# Side-chain substitutions in a helical minibinder against a WXG100 family secretion target from Nonomuraea

The surface covered by the binder is a long, mostly nonpolar face formed by the helices of the target, rich in phenylalanine, leucine, isoleucine and alanine. Acidic residues and a histidine lie along one edge, and loops close off the ends. The target is a WXG100 family type VII secretion protein from Nonomuraea. The 63-residue binder lays two helices on this face. All structures and outcomes here are computed, not measured, and the predicted effects on binding may be wrong.

Target sequence: MEVHQKPFRSAATAFETERSDLRGFVAAAAEDLNAIGDFWGGTQEGATFLKGQGGGSGYEAVTGQIIEAIDVLLDAHHEIAARLRLMADNVRVADWAVLAATLSKLPAADPERPIWGTG

Starting binder sequence: MSEEELKELKELFETFKNLIGKIIDLLEIKFSPSGDFSSFENFSNYFKKQSKREEEAISEILS

This is the structural model for those sequences.
């Protein structure tokens, strides 16, 4: 008897493909910014743009927040795909709510990891 | 798939899409000097369009 299944396995592949594509686009954006260099310049105005006035408002902090959020999203693509493959194998998944909780908040800004700088 | 699992998946995918939206909002902060940011533009456009492949997959799972 054939068991009719929803397309969990092809959906898992779609999520891993998007994960790979997203990683590539992030790398391309970082490469472009590295090629431009410190476009904010060495003036006091440029330093204010880069650092802000504190509280995570500067370019460095916001781009760090973006990279941390993208890391969460990349992990989520993998974790969703892994669970969809379990469902394709008729294994019950009971922790969707735990995964959802990790996605519900933006990470804090991280000025040590700007998205378009060297890692 | 049970009604409980379907509800949990709907909530997961809604939260997942909301995170993408928050990232798009951060990317729309104006960091663009004059000049070529074609890969940055492609990255932003990817986020706005990347969900089509995923949306189709989500739709098939939830149907």
């Amino acid at each position: 008897m054939e068991v009719h299944q929803k397309p969990f396995r092809s959906a898992a592949t779609a999520f891993e493909t998007e994960r790979s594509d997203l990683r590539g686009f992030v790398a391309a954006a970082a490469e472009d910014l590295n090629a431009i260099g410190d476009f904010w310049g060495g003036t006091q105005e440029g330093a204010t743009f880069l650092k802000g006035q504190g509280g995570g408002s500067g370019y460095e902090a916001v781009t760090g927040q973006i990279i941390e959020a993208i890391d969460v999203l990349l992990d989520a693509h993998h974790e969703i795909a892994a669970r969809l493959r379990l469902m394709a194998d008729n294994v019950r998944v009971a922790d969707w709510a735990v995964l959802a909780a990790t996605l519900s908040k933006l990470p804090a800004a991280d000025p040590e990891r700007p998205i378009w700088g060297t890692g | 798939m049970s009604e409980e699992e379907l509800k949990e998946l709907k909530e997961l995918f809604e939260t997942f899409k909301n995170l993408i939206g928050k990232i798009i909002d951060l990317l729309e902060i104006k960091f663009s000097p004059s000049g070529d940011f074609s890969s940055f533009e492609n990255f932003s456009n990817y986020f706005k369009k990347q969900s089509k492949r995923e949306e189709e997959a989500i739709s098939e799972i939830l149907s």

In the starting model, binder Phe16 sits in the middle of the first helix among target Phe15, Leu73, Ala76, His77, Ile80 and Leu103. On the second helix, binder Arg53 pairs with target Glu18 and Asp21, and Ile61 rests near the C-terminus on Phe8, Ala11 and Leu84. The starting design is the first reference. Each variant is compared with the reference of the moment.

1. The first variant combines Leu12Met and Glu54Lys. Leu12, on the first helix, packs against target Ile80, Trp96, Leu99 and Ala100; Glu54, on the second, contacts Glu18 and hydrogen-bonds to His77. Our read on the pair is a probable loss in affinity, and the reference stands. Met12 no longer reaches Ala100. Lys54 keeps the His77 bond and adds a salt bridge to Glu18, so opposite charge alone does not appear to make up for what is lost elsewhere, including the Lys22 bond to the backbone of Ser104.

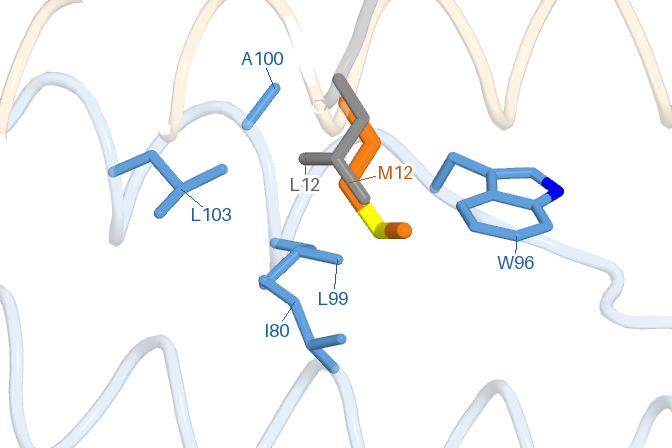
Close-up of Leu12Met, with the old side chain in gray, the new one in orange and target residues Ile80, Trp96, Leu99, Ala100 and Leu103 in blue. The close-ups each come from a single predicted structure, whose polar contacts are dashed; a bond that most other predictions lack is treated as absent in the text.

2. This variant carries Met1Trp and Arg53Lys. Met1, in the N-terminal loop, packs on target Met87, while Arg53 forms salt bridges with Glu18 and Asp21. Per the model, the two substitutions together probably lower affinity for the target by a large margin, and neither is kept. Trp1 spreads over Phe8, Met87, Asn90 and Arg92, whereas Lys53 retains only the Glu18 salt bridge. The lost pairing with Asp21 may contribute, but the contacts do not account for the size of the drop.

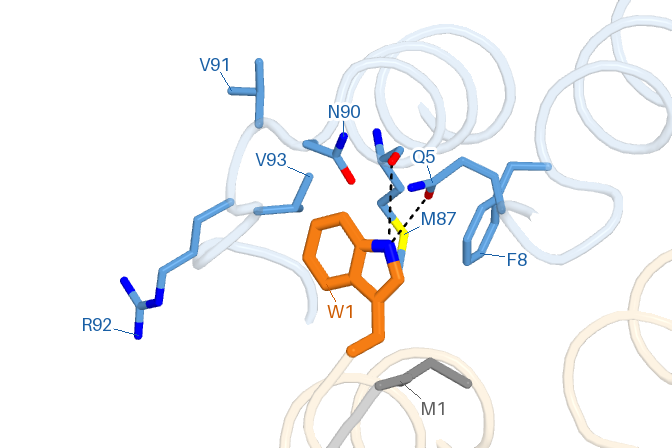
Close-up of Met1Trp, with target residues Phe8, Met87, Asn90 and Arg92 among those drawn.

3. Three substitutions are made here: Lys22Gln, Phe40Asp and Ser63Trp. Lys22 hydrogen-bonds to the backbone of target Ser104 and packs on Leu106, Phe40 packs on Trp116, and Ser63 uses its own backbone to bond Lys6. The variant leaves the predicted hold on the target much looser than that of the reference, which is retained. Gln22 keeps Leu106 but not the Ser104 bond, Asp40 has no steady contact, and Trp63 preserves the backbone bond. Putting a charge where an aromatic ring met Trp116 is one likely cost, though the three effects cannot be separated.

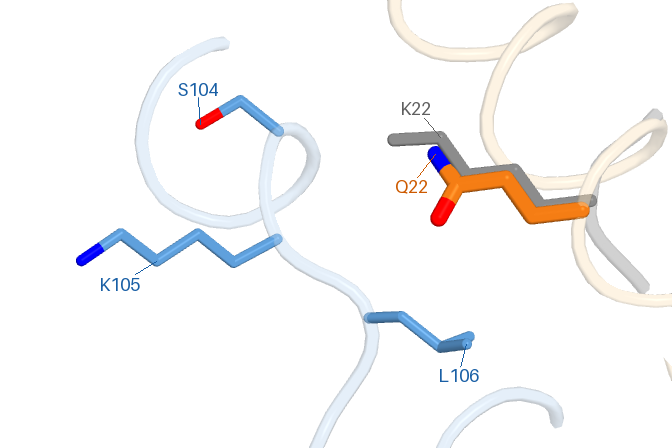
Close-up of Lys22Gln, with target residues Ser104, Lys105 and Leu106.

4. Glu8Gln, Phe13Tyr and Ile61Glu are combined. Glu8 lies against target Trp96, and Phe13 against Phe15 and Ile80. Ile61 packs on Phe8, Ala11 and Leu84, while its backbone bonds to Lys6. We read this as a probable and large loss in affinity, so the reference is unchanged. The modelled complex is too uncertain to give new contacts. A likely contributor is the negative charge that Glu61 brings to a nonpolar patch.

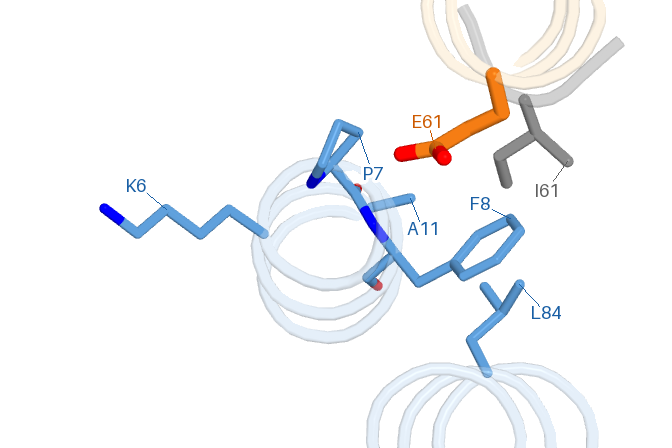
Close-up of Ile61Glu, with target residues Lys6, Pro7, Phe8, Ala11 and Leu84.

5. The substitutions are Leu12Gln and Thr15Ala, both on the first helix. Leu12 packs on target Ile80, Trp96, Leu99 and Ala100; Thr15 packs on Leu103 and Ser104. According to the model, the pair probably lowers affinity strongly, and it is not carried forward. Gln12 holds only Trp96 and Leu99, and Ala15 makes faint contact with Leu103. The likely reason is that a polar side chain and a shortened one both cover this nonpolar stretch less well.

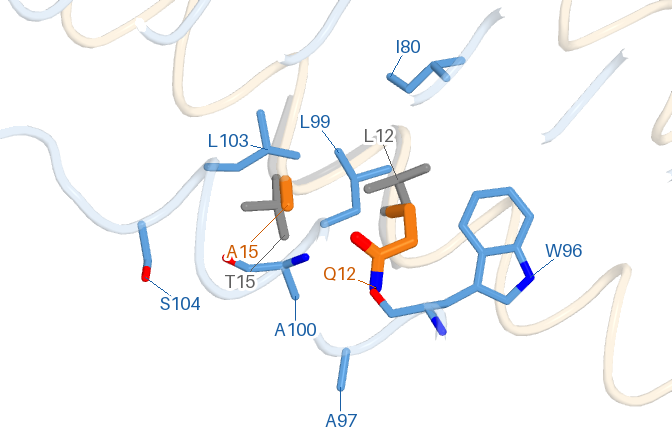
Close-up of Leu12Gln and Thr15Ala, with target residues including Ile80, Trp96, Leu99, Ala100, Leu103 and Ser104.

6. This variant joins Thr15Leu, Phe16Tyr and Ile61Tyr. Thr15 touches target Leu103 and Ser104, Phe16 fills the pocket from Phe15 to Leu103, and Ile61 covers Phe8, Ala11 and Leu84. Relative to the reference, the binder's hold is predicted to be far looser, and the reference remains. No contacts can be read reliably from the new model. Tyrosine adds a polar hydroxyl at two largely nonpolar sites, which may be part of the cost.

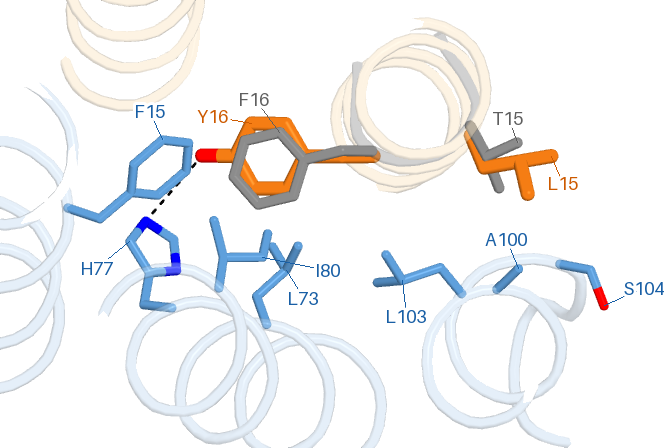
Close-up of Phe16Tyr and Thr15Leu, with target residues Phe15, Leu73, His77, Ile80, Ala100, Leu103 and Ser104.

7. Here Leu9Arg accompanies Ser63Tyr. Leu9 packs on target Trp96, and the backbone of Ser63, at the C-terminal end, bonds to Lys6. Our read is a probable loss in affinity, and a large one; the reference stays in place. The placement of the variant is not predicted firmly enough to list contacts. Exchanging a nonpolar side chain for a charged one beside Trp96 is a plausible cause, but Ser63Tyr is not tested apart from it.

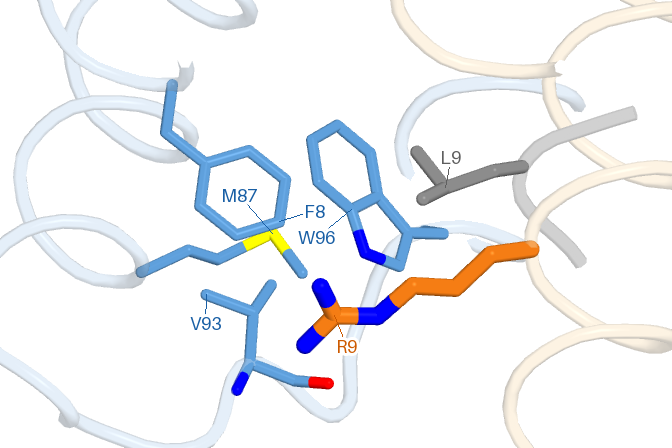
Close-up of Leu9Arg, the variant laid onto the earlier design's pose, with target residues Phe8, Met87, Val93 and Trp96.

8. Glu60Lys and Leu62Asn alter the end of the second helix. Glu60 only grazes target Lys6 and Pro7, and Leu62 only grazes Lys6. Per the model, this variant probably lowers affinity for the target, and the reference is kept. Lys60 retains a faint touch on Pro7, and Asn62 has no steady contact. Lys60 shares the positive charge of Lys6 where Glu60 opposed it, which may matter. Contacts also shift farther away, with Ile23 losing Ile70 and Phe47 losing Leu73.

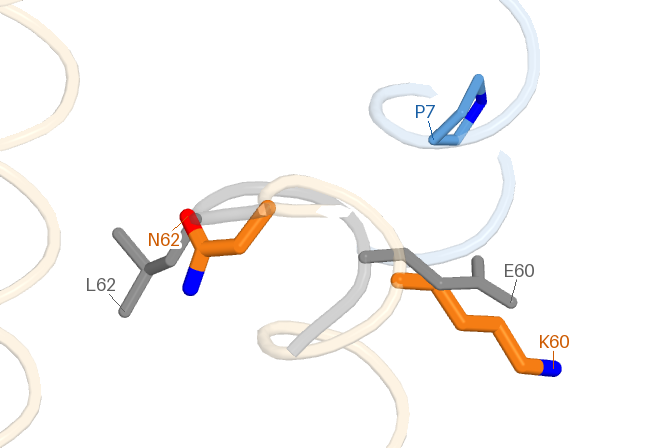
Close-up of Glu60Lys and Leu62Asn, with target residue Pro7.

9. The first helix takes three substitutions: Thr15Ile, Ile20Thr and Phe31Lys. Thr15 contacts target Leu103 and Ser104, Ile20 contacts Leu73, and Phe31 packs on Phe49, Tyr59 and Val62. The variant leaves the predicted hold about as it was, so the reference is not replaced. Ile15 keeps both of its neighbors, while Thr20 and Lys31 hold only weak traces of theirs. Neighboring Lys30 gains a bond to the backbone of Ser57, and Leu26 reaches Val62; such gains may offset the losses.

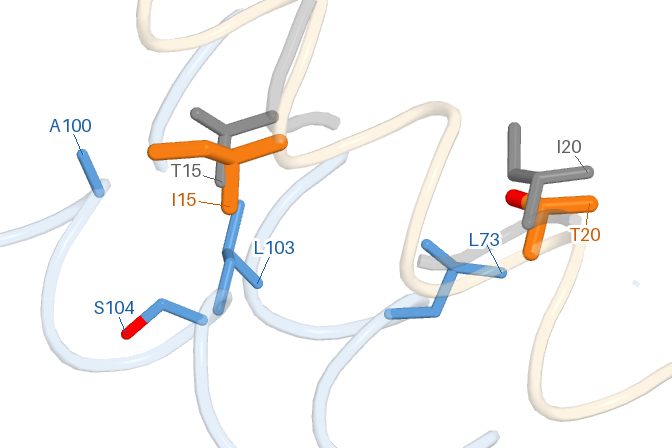
Close-up of Thr15Ile and Ile20Thr, with target residues Leu73, Ala100, Leu103 and Ser104.

10. Leu27Met, Phe37Leu and Leu62Arg are introduced together. Leu27 packs on target Ile66, Phe37 has no steady target contact, and Leu62 lightly touches Lys6. We read the result as a probable loss in affinity, and the reference holds. Met27 still packs on Ile66, Leu37 remains without contact, and Arg62 loses its touch on Lys6, perhaps because the two carry like charge. The contacts explain the result only in part.

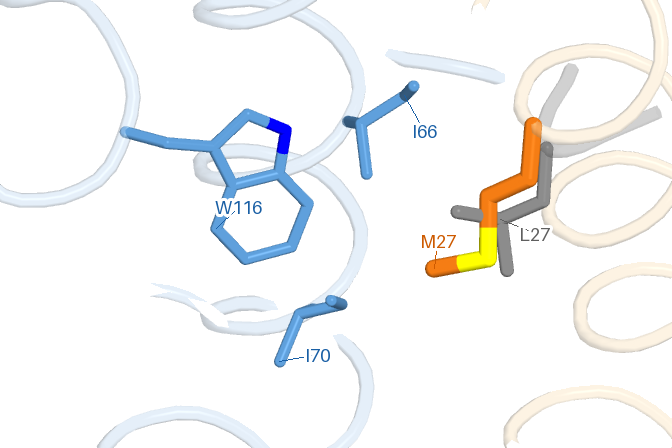
Close-up of Leu27Met, with target residues Ile66, Ile70 and Trp116.

11. This variant contains Phe16Asp, Leu19Ser and Tyr46Phe. Phe16 packs on target Phe15, Leu73, Ala76, His77, Ile80 and Leu103; Leu19 packs on Leu73; Tyr46 packs on Asp21, Leu22 and Phe25. The model gives a probable, large drop in affinity, and nothing is carried forward. Asp16 keeps only His77, now with a hydrogen bond, and Ser19 bonds to the backbone of Leu103. Phe46 keeps all three neighbors. An acid in the nonpolar pocket of Phe16 probably costs more than its new bond returns.

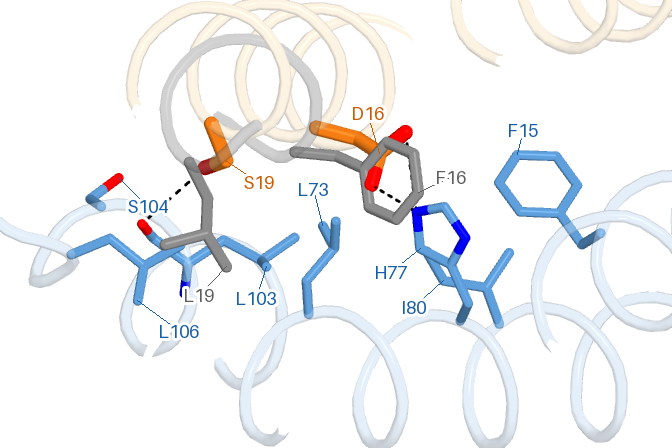
Close-up of Phe16Asp and Leu19Ser, with target residues including Phe15, Leu73, His77, Ile80 and Leu103.

12. Ile61Leu and Leu62Val are neighboring substitutions. Ile61 packs on target Phe8, Ala11 and Leu84 and bonds to Lys6 through its backbone; Leu62 barely meets Lys6. Compared with the reference, the predicted hold is looser, and the reference remains. Leu61 keeps the backbone bond, Phe8 and Ala11, gains Lys6 and Pro7, and loses Leu84. Val62 has no steady contact. These modest exchanges do not clearly explain the loss.

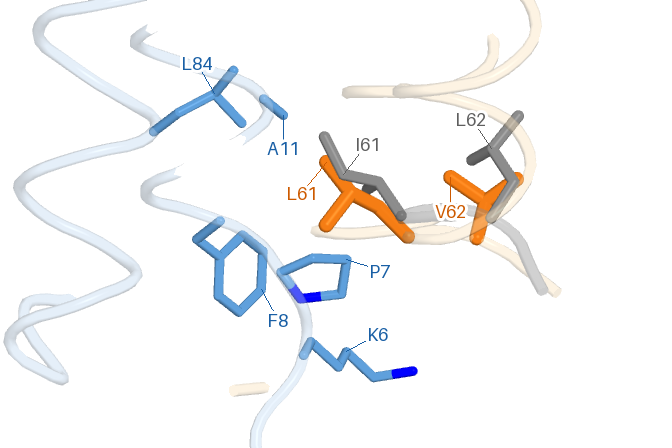
Close-up of Ile61Leu and Leu62Val, with target residues Lys6, Pro7, Phe8, Ala11 and Leu84.

13. Phe16Ser is paired with Pro33Tyr. Phe16 occupies the pocket of target Phe15, Leu73, Ala76, His77, Ile80 and Leu103, whereas Pro33, at the end of the first helix, has no steady target contact. Our read is a probable loss in affinity, again large, and the reference is unchanged. The new interface is not modelled with enough certainty to describe. Serine is small and polar, so it probably leaves the pocket poorly filled; the effect of Tyr33 remains unknown.

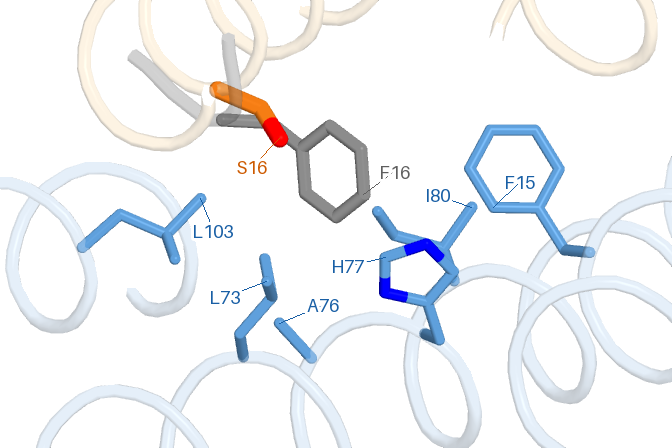
Close-up of Phe16Ser, with target residues Phe15, Leu73, Ala76, His77, Ile80 and Leu103.

14. Phe13Trp, Arg53Tyr and Glu54Asp are combined. Phe13 packs on target Phe15 and Ile80, Arg53 forms salt bridges with Glu18 and Asp21, and Glu54 contacts Glu18 and bonds to His77. Per the model, the trio probably lowers affinity for the target greatly, and the reference is retained. The prediction does not settle on contacts for the new side chains. Tyr53 lacks the positive charge that answers Glu18 and Asp21, a likely part of the cost.

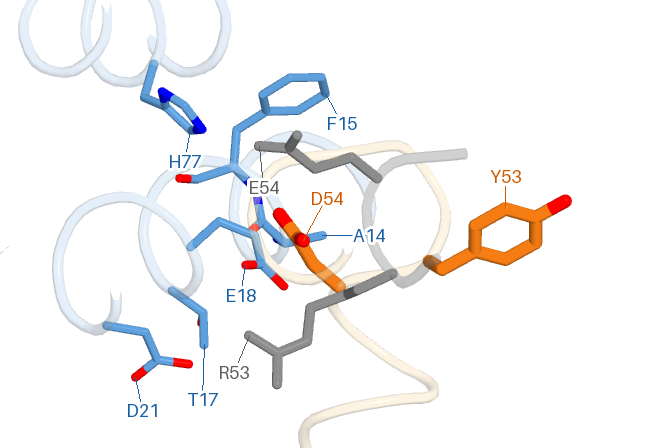
Close-up of Glu54Asp and Arg53Tyr, the variant laid onto the earlier design's pose, with target residues including Phe15, Glu18, Asp21 and His77.

15. The substitutions are Pro33Met and Asn42Asp. Neither Pro33, at the end of the first helix, nor Asn42, on the second, has a steady target contact. The variant leaves the predicted hold tighter than that of the reference. Both substitutions are carried forward, and this design becomes the reference. Met33 packs on target Phe49, Gly58 and Tyr59, while Asp42 still touches nothing steadily. The new nonpolar contacts of Met33 are the likelier source of the gain, although the two changes are not separated.

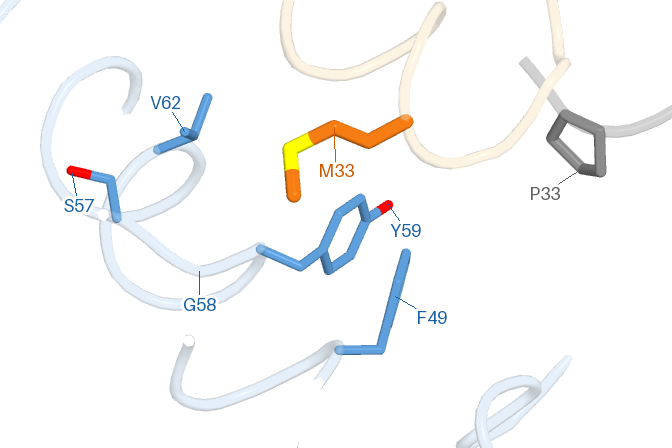
Close-up of Pro33Met, the old binder laid onto the new pose, with target residues Phe49, Ser57, Gly58, Tyr59 and Val62.

16. Built on the new reference, this variant has Leu26Ile, Phe47Tyr and Glu54Lys. Leu26 packs on target Gln65 and Ile66, and Phe47 on Leu22, Ile70 and Leu73. Glu54 bonds to His77 but sits close to the like charge of Glu18. We read a probable, large loss in affinity, and the reference is kept. No dependable contacts emerge. The hydroxyl of Tyr47 in a nonpolar site may contribute; relieving the charge clash with Lys54 is evidently not enough here.

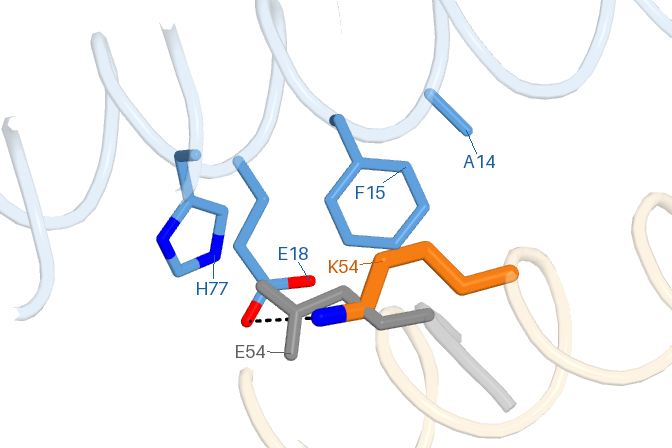
Close-up of Glu54Lys, with target residues Ala14, Phe15, Glu18 and His77.

17. Phe40Tyr, Tyr46Phe and Glu54Leu all fall on the second helix. Phe40 has no steady target contact in the reference. Tyr46 bonds to target Asp21 and the backbone of Leu22 and packs on Leu22 and Phe25; Glu54 bonds to His77 beside the like-charged Glu18. Per the model, the trio probably boosts affinity for the target. All three are carried forward into a new reference. Leu54 packs on Ala14, Phe15 and Glu18, and Phe46 keeps its packing without the hydrogen bonds. Tyr40 remains without contact. Removing the like charge near Glu18 probably helps, but no variant isolates it.

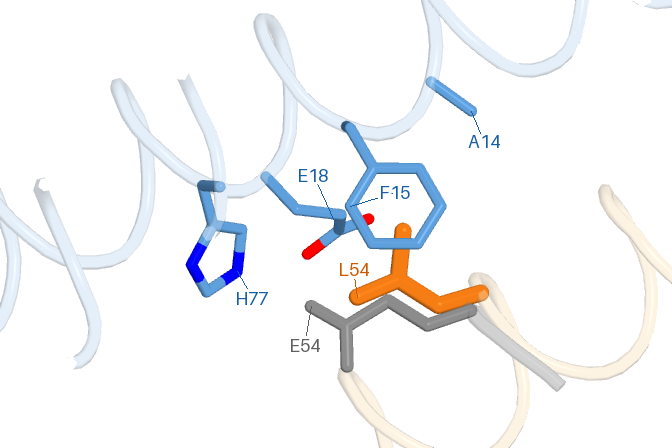
Close-up of Glu54Leu, with target residues Ala14, Phe15, Glu18 and His77.

18. Leu26Gln, Met33Ala and Phe43Leu are made together. Leu26 packs on target Gln65, Ile66 and Leu106, Met33 on Phe49, Gly58 and Tyr59, and Phe43 on Phe25 and Ala29. The predicted hold is looser than that of the reference, which stands. Gln26 keeps only Ile66, and Ala33 has no steady contact, while Leu43 holds its neighbors and adds Val26. The loss of nonpolar cover at positions 26 and 33 is the probable reason.

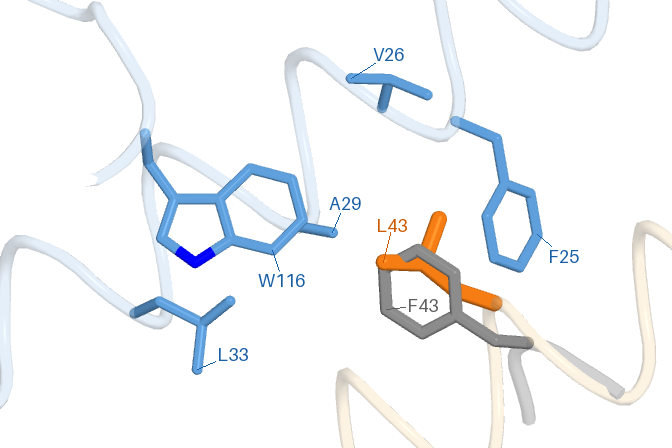
Close-up of Phe43Leu, with target residues Phe25, Val26, Ala29, Leu33 and Trp116.

The best design overall is therefore the one reached with Phe40Tyr, Tyr46Phe and Glu54Leu, which also carries Pro33Met and Asn42Asp. It is predicted to bind far better than the starting design, with a confidently modelled interface.

Final binder sequence: MSEEELKELKELFETFKNLIGKIIDLLEIKFSMSGDFSSYEDFSNFFKKQSKRLEEAISEILS

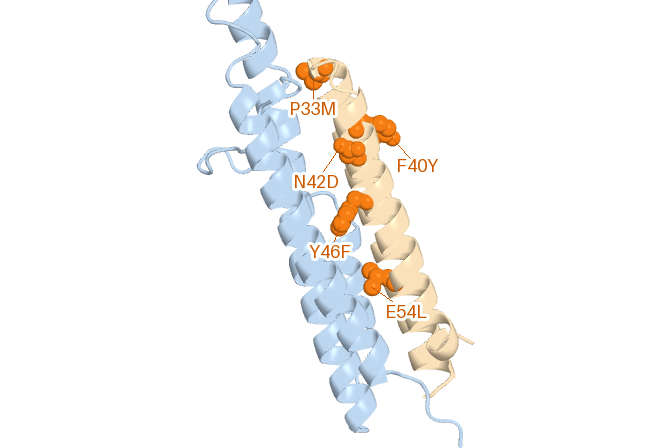
The whole final complex, target in pale blue and binder in pale orange, with the side chains that differ from the start shown as orange spheres.

**What this target wants from a binder.** The predictions favor a first helix that presents a continuous nonpolar face. Phe16 is its center: tyrosine, aspartate and serine there all appear in variants with large predicted losses, though never alone. Leu12 does best as leucine, with methionine and glutamine both in losing variants, and Leu9 and Leu26 suit the same nonpolar role. Position 15 accepts isoleucine in a variant that ranks level, while alanine and leucine occur in poor ones. At position 33, methionine reaches Phe49, Gly58 and Tyr59, and the variant that trims it to alanine is predicted to be weaker.

On the second helix, the predictions favor Arg53 facing Glu18, since lysine and tyrosine there both accompany large losses. Beside it, leucine at position 54 belongs to the best design, while lysine does not rescue either variant that contains it. Phe47 and Ile61 belong on nonpolar ground, and glutamate, tyrosine and leucine at position 61 all coincide with losses. Phenylalanine at position 46 keeps its packing, but its own effect is unresolved. What to avoid is a charged or polar side chain facing the nonpolar groove, a short one where a larger one fills space, and a negative charge close to Glu18. Because nearly every variant combines substitutions, these are leanings at each position, not isolated effects.